Scientist: A glutamate held by arginines of the antibody marks this site on the target, a TfoX N-terminal domain-containing protein from Pseudomonadota.

The target sequence is: MTADELAASVRADLAGVGDIREVKMFGGLGFMLNGNMIAAASRRGLLVRVGKDRQHEALAEPGAMEMRGRVMEGYIYVDPPALTGEAVGRWLRPAIAFVQTLPPKLPGQKPPRTKGKRE

The starting antibody Fv is: VH: EVQLVQSGAEVKKPGSSVKVSCKASGGTFRDYYYSWVRQAPGQGLEWMGGITPYNGATNYAQKFQGRVTITADESTSTAYMELSSLRSEDTAVYYCARYTYKDSPFSFYIGSWGQGTLVTVSS VL: NFMLTQPHSVSESPGKTVTISCTRSSGNSKYNLFYWYQQRPGSAPTTVIYRNSNRPSGVPDRFSGSIDSSSNSASLTISGLKTEDEADYYCQSREGGSYFTVFGGGTKLTVL

Modelled complex:
């Protein structure tokens, strides 16, 4: 699955979820729900925000990983080989459930950005 | 409602190969992960490897790397495990297992087991 | 690369409670999830606990699972024991984020 195919799949699965805005990021495309980052699609895979309380559970699942060399709190990557069939939708469901509990952010707020590393 | 039906028992000579089949019903075959687990007489369960039929990706336990080949045929909804260079210690019941992984990433566990296939390797 | 250690056997009387332990030899990973399987003689295994403490549909609530992260271990507890609970019980864990799977050696439960 290419980065563009992954982004299209995420977009389709987020249809009707709410105020979704796409933000071009270095190496990929970020998805914001009410100003809060919910997911990102890139050649490295699917980044999803499952929240701090579920992060350790998520990382135990096949294909789930931390970014090489660091941990973004509340986020996990799903490796492209594990993004099969309905896998994108499966991972987006807990991310939607978590992000919907967050207060909306002001327009123009963006997810944290790094220059080749996640913080 | 999920059924995993395996091929019948086999008697093999050392040095030969065996290929066990596992036909799945219920759900869309390519949406699940399938693995193979064996059990020697009087012994515990031993994981051999598995396959994601959607993309053909395989995973093998190090002990079996180079001897085991796991494949899937979507047209017949069937997974296969082939073990080569058989030895007497390969005598075991071989189980296929299907993981539930459809509706949540947090439900990845073995939801169904096949009935098992006894493979006897006798010199 | 780890091992799961279980007692070889346990026994208890009908109506009582038994606990079967499972200790993981290495990996201080916070991602160590445990799974439990029941196998009656001559039958395929069935899953009784997944992800430390969850029961598949159809598994009675007298089966429960727990973990102790400080000792890198899990427990299967069966309360209100019935003679039909007499079986072998296996714990299982994976390397975090992978399909690589390890089973414990199994515990024979006898209900006297």
């Amino acid at each position: 699955m290419t980065a563009d195919e992954l982004a299209a799949s995420v977009r389709a699965d987020l249809a009707g979820v709410g105020d979704i805005r796409e933000v071009k990021m270095f190496g990929g495309l970020g998805f914001m729900l009410n100003g809060n980052m919910i997911a990102a699609a890139s050649r490295r895979g699917l980044l999803v925000r499952v929240g701090k309380d579920r992060q350790h559970e998520a990382l135990a699942e096949p294909g789930a990983m931390e970014m090489r060399g660091r941990v973004m709190e509340g986020y996990i990557y799903v490796d492209p080989p594990a993004l099969t069939g309905e896998a994108v939708g499966r991972w987006l469901r807990p991310a939607i459930a978590f992000v919907q509990t967050l207060p909306p952010k002001l327009p123009g707020q963006k997810p944290p950005r790094t220059k080749g590393k996640r913080e | 409602e999920v059924q995993l039906v395996q091929s019948g028992a086999e008697v093999k000579k050392p040095g030969s190969s065996v290929k066990v089949s596992c036909k799945a019903s219920g759900g869309t075959f390519r949406d699940y992960y399938y693995s193979w687990v064996r059990q020697a007489p009087g012994q515990g369960l031993e994981w051999m490897g598995g396959i994601t039929p959607y993309n053909g990706a395989t995973n093998y336990a190090q002990k079996f790397q180079g001897r085991v080949t796991i494949t899937a045929d979507e047209s017949t909804s069937t997974a296969y495990m082939e073990l080569s260079s058989l030895r007497s210690e390969d005598t075991a019941v071989y189980y296929c297992a299907r993981y539930t992984y459809k509706d949540s990433p947090f439900s990845f566990y073995i939801g169904s087991w096949g009935q098992g296939t006894l493979v006897t390797v006798s010199s | 690369n780890f091992m799961l250690t279980q007692p070889h056997s346990v026994s208890e009387s009908p109506g009582k409670t038994v606990t079967i332990s499972c200790t993981r030899s290495s990996g201080n990973s916070k991602y160590n999830l445990f799974y439990w399987y029941q196998q009656r003689p001559g039958s395929a295994p069935t899953t009784v606990i997944y992800r430390n403490s969850n029961r598949p549909s159809g598994v009675p609530d007298r089966f429960s699972g727990s973990i102790d992260s400080s000792s890198n271990s899990a427990s299967l507890t069966i309360s209100g024991l019935k003679t039909e609970d007499e079986a072998d019980y296996y714990c299982q864990s994976r390397e975090g984020g992978s399909y690589f799977t390890v089973f414990g050696g199994g515990t024979k439960l006898t209900v006297l």

Colleague: That is Glu61, which forms salt bridges with LC Arg51 and LC Arg94. HC and LC mark the binder's heavy and light chains, each numbered sequentially, and unmarked residues are the target's. All structures and outcomes here are computed predictions, untested by experiment.

Scientist: If we make HC S104W, do we lose affinity?

Colleague: Yes, predicted affinity falls. This CDR-H3 serine only grazes Arg90, and with tryptophan the antibody cannot be placed reliably. The large ring may not fit there.

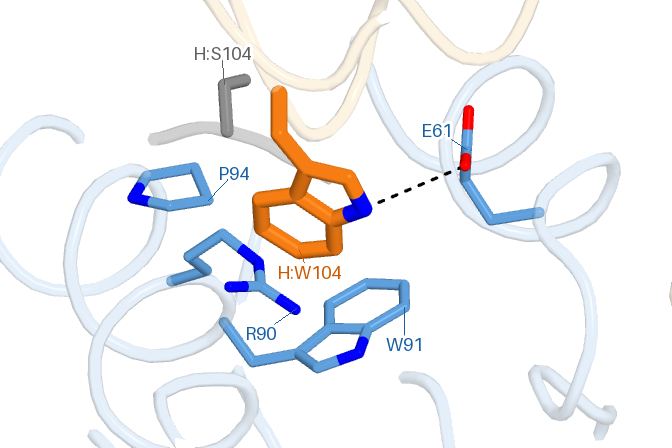
HC S104W is shown near Glu61, Arg90, Trp91 and Pro94, with the old side chain gray, the new one orange and target residues blue. Here and below, any dashes link polar atoms that lie close in one sampled model; the text counts only contacts that most of the models share.

Scientist: Any binding benefit from LC K30Y/Y31I?

Colleague: None, it's a predicted liability. In the parent, meaning the best design so far, LC Lys30 in CDR-L1 rests against His56, and LC Tyr31 against Leu59 and Ala60. The variant has no dependable pose, so the contacts cannot say which edit hurts.

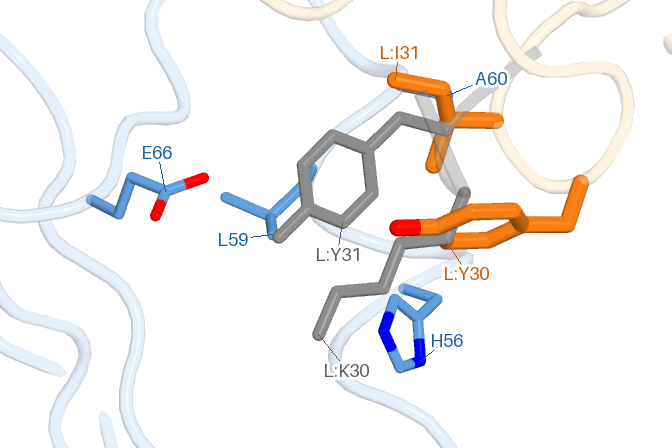
LC K30Y/Y31I is shown with His56, Leu59, Ala60 and Glu66.

Scientist: Might HC Y33R/D103Y be expected to bind more poorly?

Colleague: Yes, far poorer binding is expected. HC Tyr33 in CDR-H1 has no steady target contact, while HC Asp103 in CDR-H3 hydrogen-bonds to Arg93 through its backbone. The variant's placement is uncertain. Either original side chain might help shape the loops.

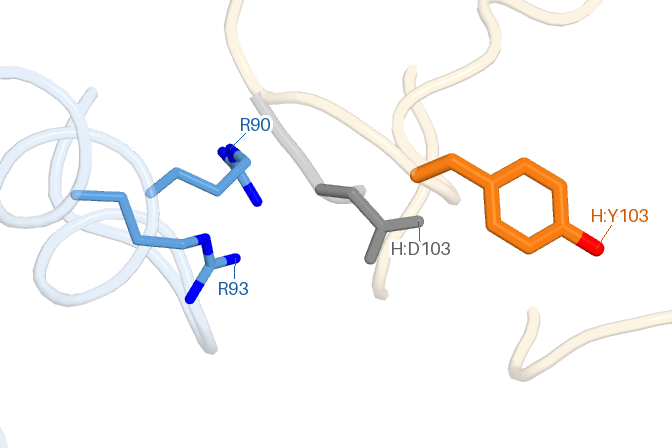
HC D103Y is shown near Arg90 and Arg93, with the variant laid onto the parent's pose.

Scientist: I only have budget for variants that improve binding. Does HC P105V/LC S98T qualify?

Colleague: It qualifies; predicted binding goes up, and this becomes the parent. HC Pro105 lies against Arg90, Trp91 and Pro94. The valine contacts Glu61 and Trp91 and makes a backbone-to-backbone hydrogen bond with Arg90, plausibly using the amide hydrogen that proline lacks. In CDR-L3, LC Ser98 brushes Pro62, and the threonine also brushes Ala60.

Elsewhere, HC Ser104 now meets Pro94, and LC Gly97 gains a backbone bond with Ala60. HC Tyr101 loses its backbone bond to Arg90, LC Lys30 leaves His56, and LC Tyr31 leaves Leu59. Neither edit can take sole credit.

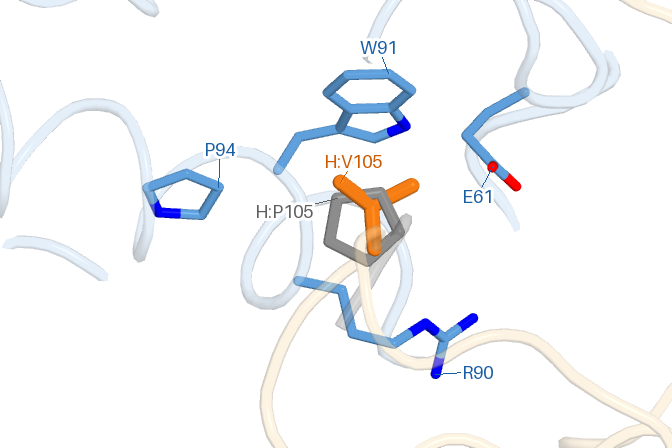
HC P105V is shown with Glu61, Arg90, Trp91 and Pro94.

Scientist: Summarise the binding consequence of HC Y101W/LC Y99V.

Colleague: Greatly reduced binding is predicted. HC Tyr101 leans on Arg90 and LC Tyr99 on Pro62, and no trustworthy pose emerges without them. Tryptophan may crowd its spot, or valine may fall short of the proline.

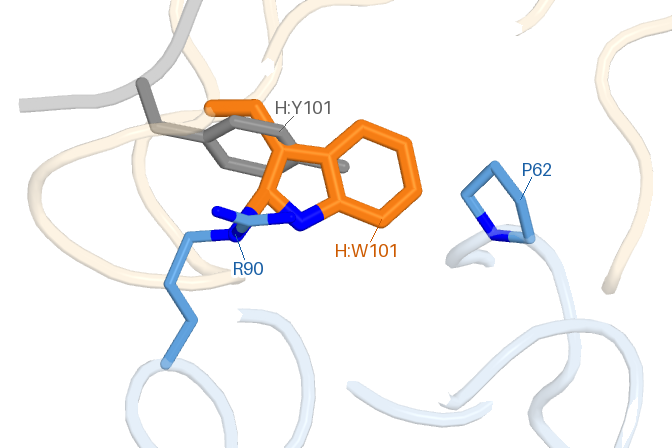
HC Y101W is shown with Pro62 and Arg90.

Scientist: For my report, what is the expected effect of HC F106M?

Colleague: It's expected to diminish binding sharply. HC Phe106 in CDR-H3 nestles among Arg54, Glu57, Ala58 and Pro94, bridging two helices. Methionine gives no reliable pose, suggesting that a flexible hydrophobic chain cannot replace the flat ring.

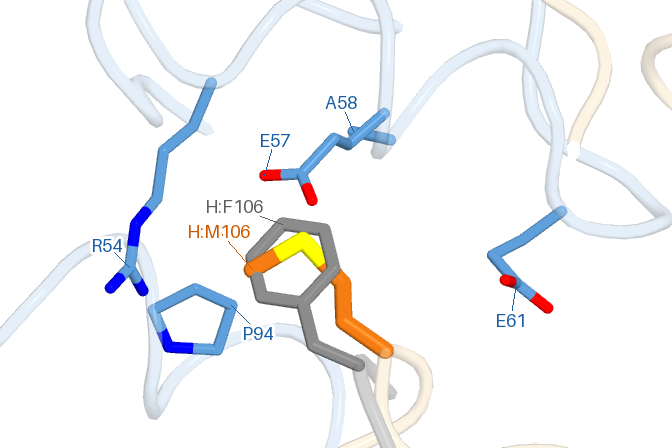
HC F106M is shown with Arg54, Glu57, Ala58, Glu61 and Pro94.

Scientist: If we make LC Y31N/G96S, do we lose affinity?

Colleague: No, predicted affinity is about the same, and the parent stays. LC Tyr31 now rests on His56, whereas asparagine only skims His56, Leu59 and Ala60. LC Gly96 in CDR-L3 hardly reaches Leu59 and Ala60, but serine hydrogen-bonds to the Leu59 backbone. HC Val105 also trades Glu61 contact for Arg90. The gains and losses may cancel.

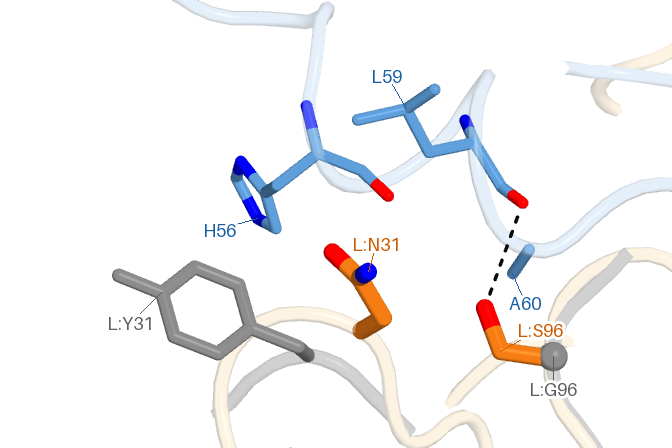
LC Y31N/G96S is shown with His56, Leu59 and Ala60.

Scientist: Any binding benefit from HC D31N?

Colleague: No predicted benefit and no harm, so it isn't kept. Either residue at this CDR-H1 position only grazes Gly85, Glu86 and Arg90. Removing a negative charge near Glu86 seems to matter little, even with LC Tyr31 gaining Leu59 contact and a hydrogen bond to Glu66.

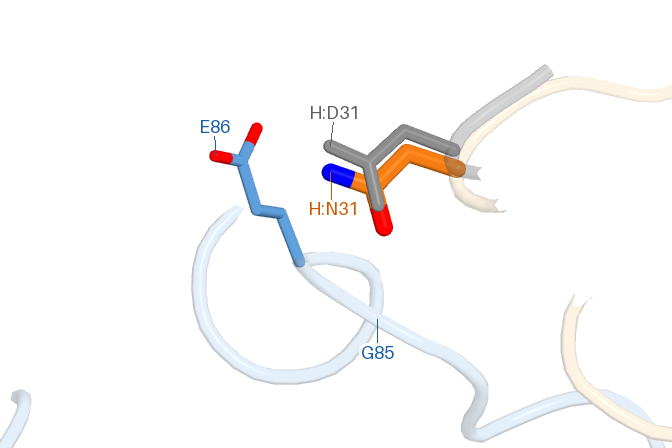
HC D31N is shown with Gly85 and Glu86.

Scientist: Might HC S104N/V105I bind more poorly?

Colleague: No; modelled binding is similar, and the parent stands. Asparagine meets Pro94 as serine does. Isoleucine, branched like valine, keeps the Glu61 and Trp91 contacts and the backbone bond with Arg90.

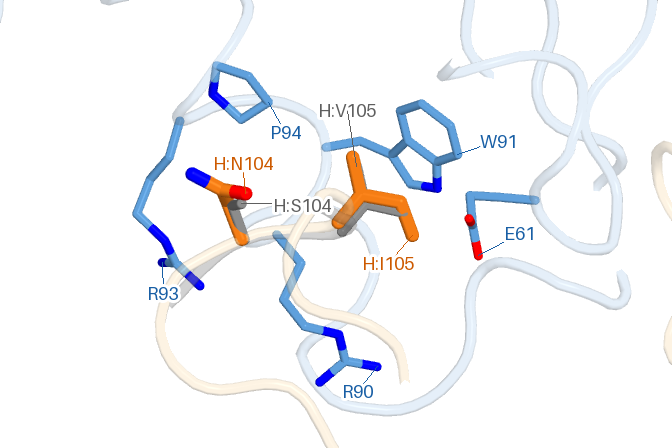
HC S104N/V105I is shown with Glu61, Arg90, Trp91, Arg93 and Pro94.

Scientist: Does LC K30R/Y31R qualify for my budget?

Colleague: It qualifies; predicted binding rises, and both edits carry forward. LC Lys30 has no stable contact, while its arginine replacement lightly touches His56. LC Arg31 lies against Leu59, where the tyrosine lies against His56. These small changes don't clearly explain the gain, though extra positive charge may suit this glutamate-rich stretch.

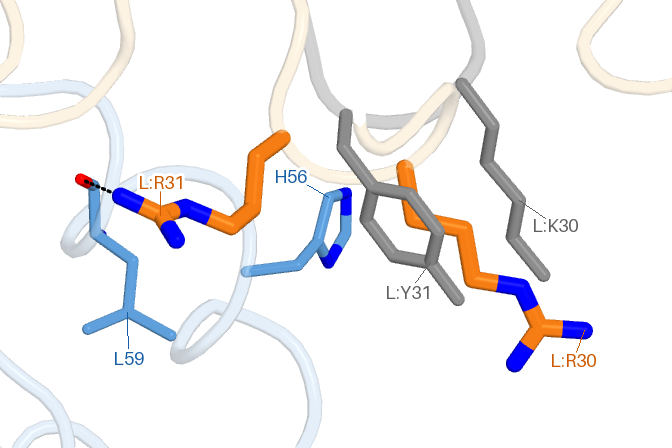
LC K30R/Y31R is shown with His56 and Leu59.

Scientist: Summarise the binding consequence of HC D31S/LC R94Q.

Colleague: Much weaker predicted binding, with no dependable pose. HC Asp31 sits near the like-charged Glu86, while LC Arg94 in CDR-L3 bonds to the Ala60 backbone and pairs with Glu61. Neutral glutamine cannot form that salt bridge. Since HC D31N is tolerated, I suspect the arginine's loss, but this trial doesn't isolate it.

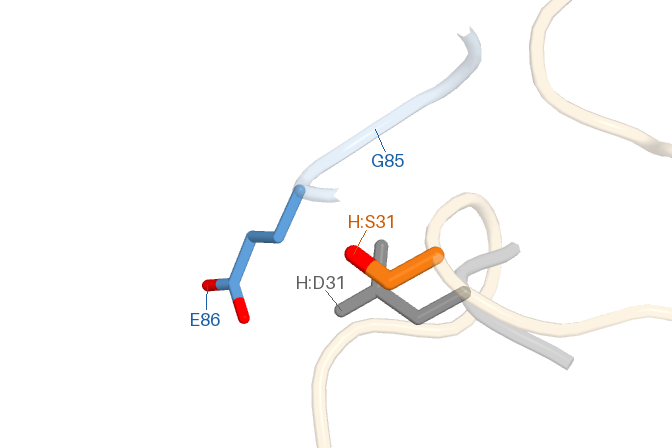
HC D31S is shown with Gly85 and Glu86.

Scientist: Briefly, what is the expected effect of HC F106D?

Colleague: It's expected to diminish binding greatly. The ring between Arg54, Glu57, Ala58 and Pro94 is gone, and placement becomes uncertain. Aspartate might repel Glu57, but neutral methionine also fares badly, so lost ring packing is the likelier shared cause.

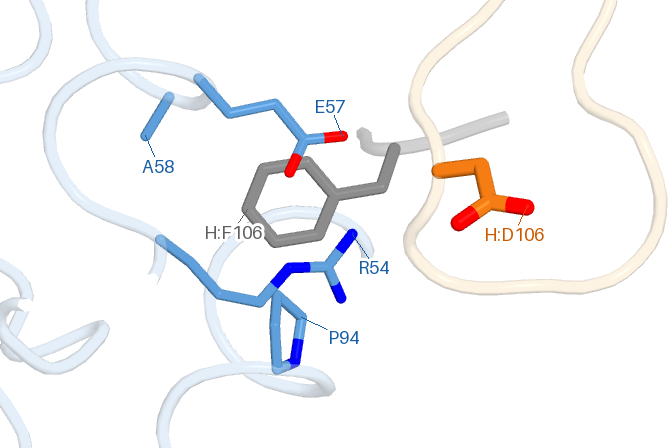
HC F106D is shown with Arg54, Glu57, Ala58 and Pro94, with the variant laid onto the parent's pose.

Scientist: If we make HC F108H, do we lose affinity?

Colleague: No, we gain a great deal of predicted affinity, making this the parent. HC Phe108 in CDR-H3 presses against Glu61 and Pro62. Histidine gives up Pro62 but stays against Glu61 and hydrogen-bonds to it, while LC Arg51 gains a bond to the Glu57 backbone. A ring that donates a hydrogen bond probably suits the carboxylate better than a nonpolar one.

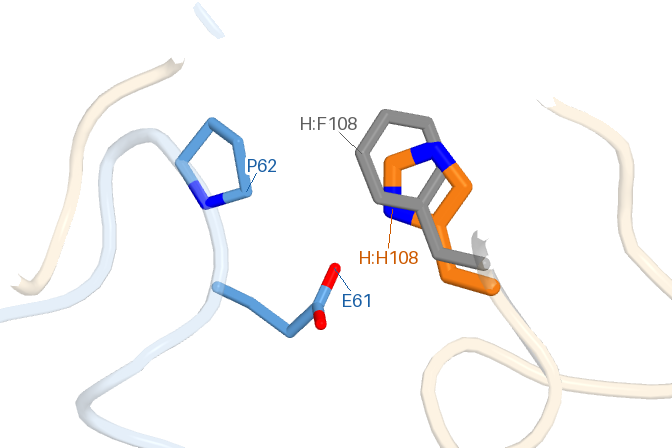
HC F108H is shown with Glu61 and Pro62.

Scientist: Any binding benefit from HC V105P/LC R31K?

Colleague: None, it's a modelled liability. Proline touches Arg90, Trp91 and Pro94 but loses valine's backbone bond with Arg90. In this parent, LC Arg31 rests on Leu59 and hydrogen-bonds to the Leu59 and Ala64 backbones; lysine instead forms a salt bridge with Glu66. HC His108 gains Pro62 contact, apparently without compensating.

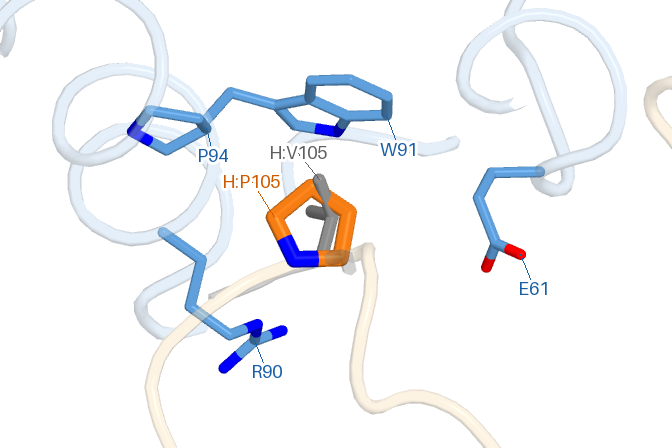
HC V105P is shown with Glu61, Arg90, Trp91 and Pro94.

Scientist: Might HC V105P alone bind more poorly?

Colleague: No; similar binding is expected, and valine stays. Proline again trades the Arg90 backbone bond for Pro94 contact. LC Arg30 gains a hydrogen bond to His56, while Glu57 loses its LC Leu33 contact and LC Arg51 salt bridge. This points to LC R31K as the previous trial's problem, and cautions against crediting valine alone for the earlier gain.

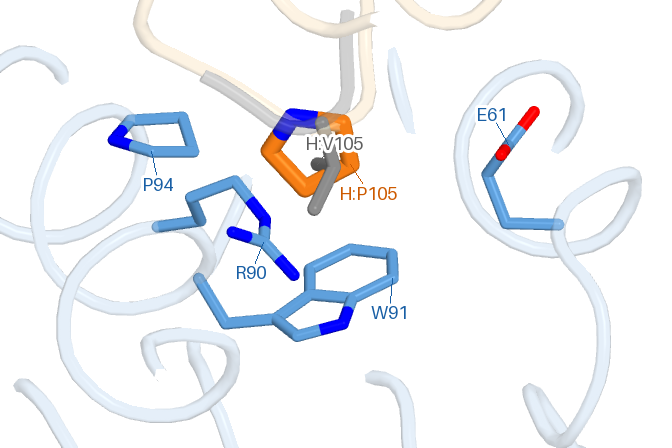
HC V105P is shown beside Glu61, Arg90, Trp91 and Pro94.

Scientist: Does LC R51K/Y99K qualify for my budget?

Colleague: It doesn't; predicted binding drops steeply. LC Arg51 in CDR-L2 lies along Glu57, bonds to its backbone, and pairs with both Glu57 and Glu61. Lysine keeps only the Glu57 salt bridge. LC Lys99 bonds to the Ala60 backbone in place of tyrosine's packing against Pro62.

The pose also shifts: HC Tyr54 moves from Thr84 and Gly85 to Gly63, HC Thr52 meets Pro62, and HC Asp31 leaves Glu86 to bond with Thr84. Either edit could be responsible.

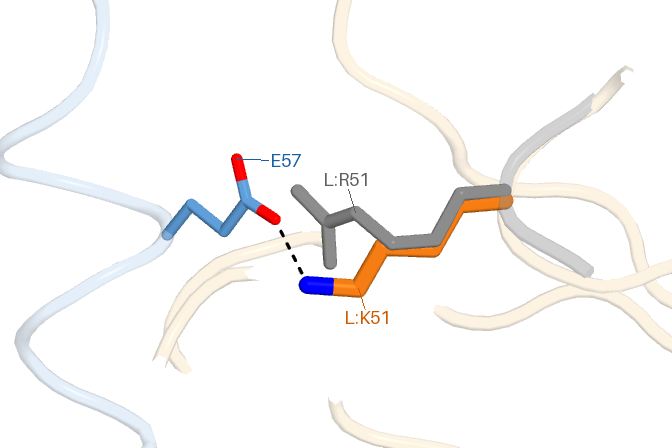
LC R51K is shown with Glu57, with the parent laid onto the new pose.

Scientist: Summarise the binding consequence of HC S104T/V105K.

Colleague: Severely reduced binding is predicted. HC Ser104 contacts Pro94, and HC Val105 sits against Arg90 and Trp91 with its backbone bond. The variant has no reliable pose. Lysine's charge may be unwelcome near Arg90 and Arg93, though threonine could contribute.

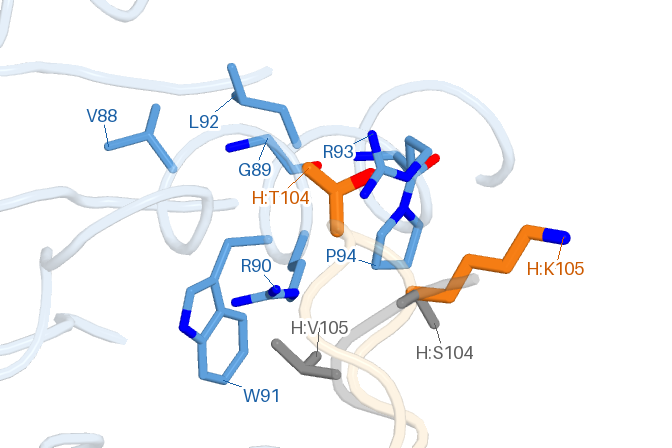
HC S104T/V105K is shown with Val88 through Pro94, with the variant laid onto the parent's pose.

Scientist: Which design is best overall?

Colleague: The one carrying HC P105V/F108H and LC K30R/Y31R/S98T. It is predicted to bind far better than the start, with a confidently modelled interface.

Its sequence is: VH: EVQLVQSGAEVKKPGSSVKVSCKASGGTFRDYYYSWVRQAPGQGLEWMGGITPYNGATNYAQKFQGRVTITADESTSTAYMELSSLRSEDTAVYYCARYTYKDSVFSHYIGSWGQGTLVTVSS VL: NFMLTQPHSVSESPGKTVTISCTRSSGNSRRNLFYWYQQRPGSAPTTVIYRNSNRPSGVPDRFSGSIDSSSNSASLTISGLKTEDEADYYCQSREGGTYFTVFGGGTKLTVL

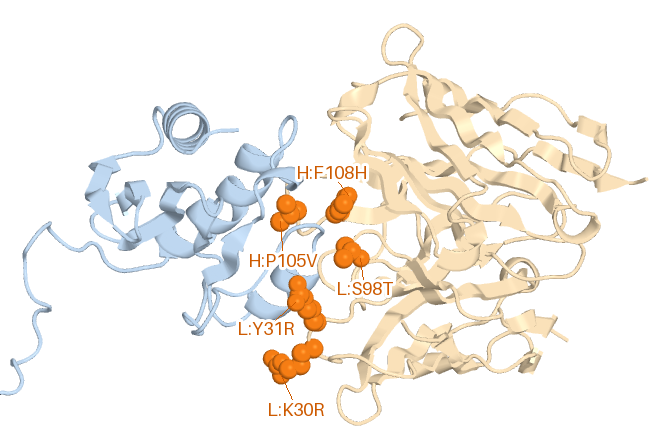
The final complex shows the target in pale blue and the binder in pale orange, with side chains that differ from the start as orange spheres.

Scientist: So what does this target want from a binder?

Colleague: The predictions favor hydrogen-bond donors and positive charge around Glu57 and Glu61: histidine at HC 108, the clearest single gain, and arginines at LC 51 and LC 94. They favor phenylalanine at HC 106 between the helices, and arginine at LC 31 reaching the Leu59 and Ala64 backbones. Tyrosines at HC 101 and LC 99, against Arg90 and Pro62, seem worth keeping, although that evidence, like that for LC 51 and LC 94, comes from paired edits.

Modest, uncharged residues suit the surface by Trp91 and Pro94: serine or asparagine at HC 104, and valine, isoleucine or proline at HC 105. The predictions argue against great bulk at HC 104 and losing the ring at HC 106, and more tentatively against lysine at HC 105 or in place of arginines that bond to the target's backbone.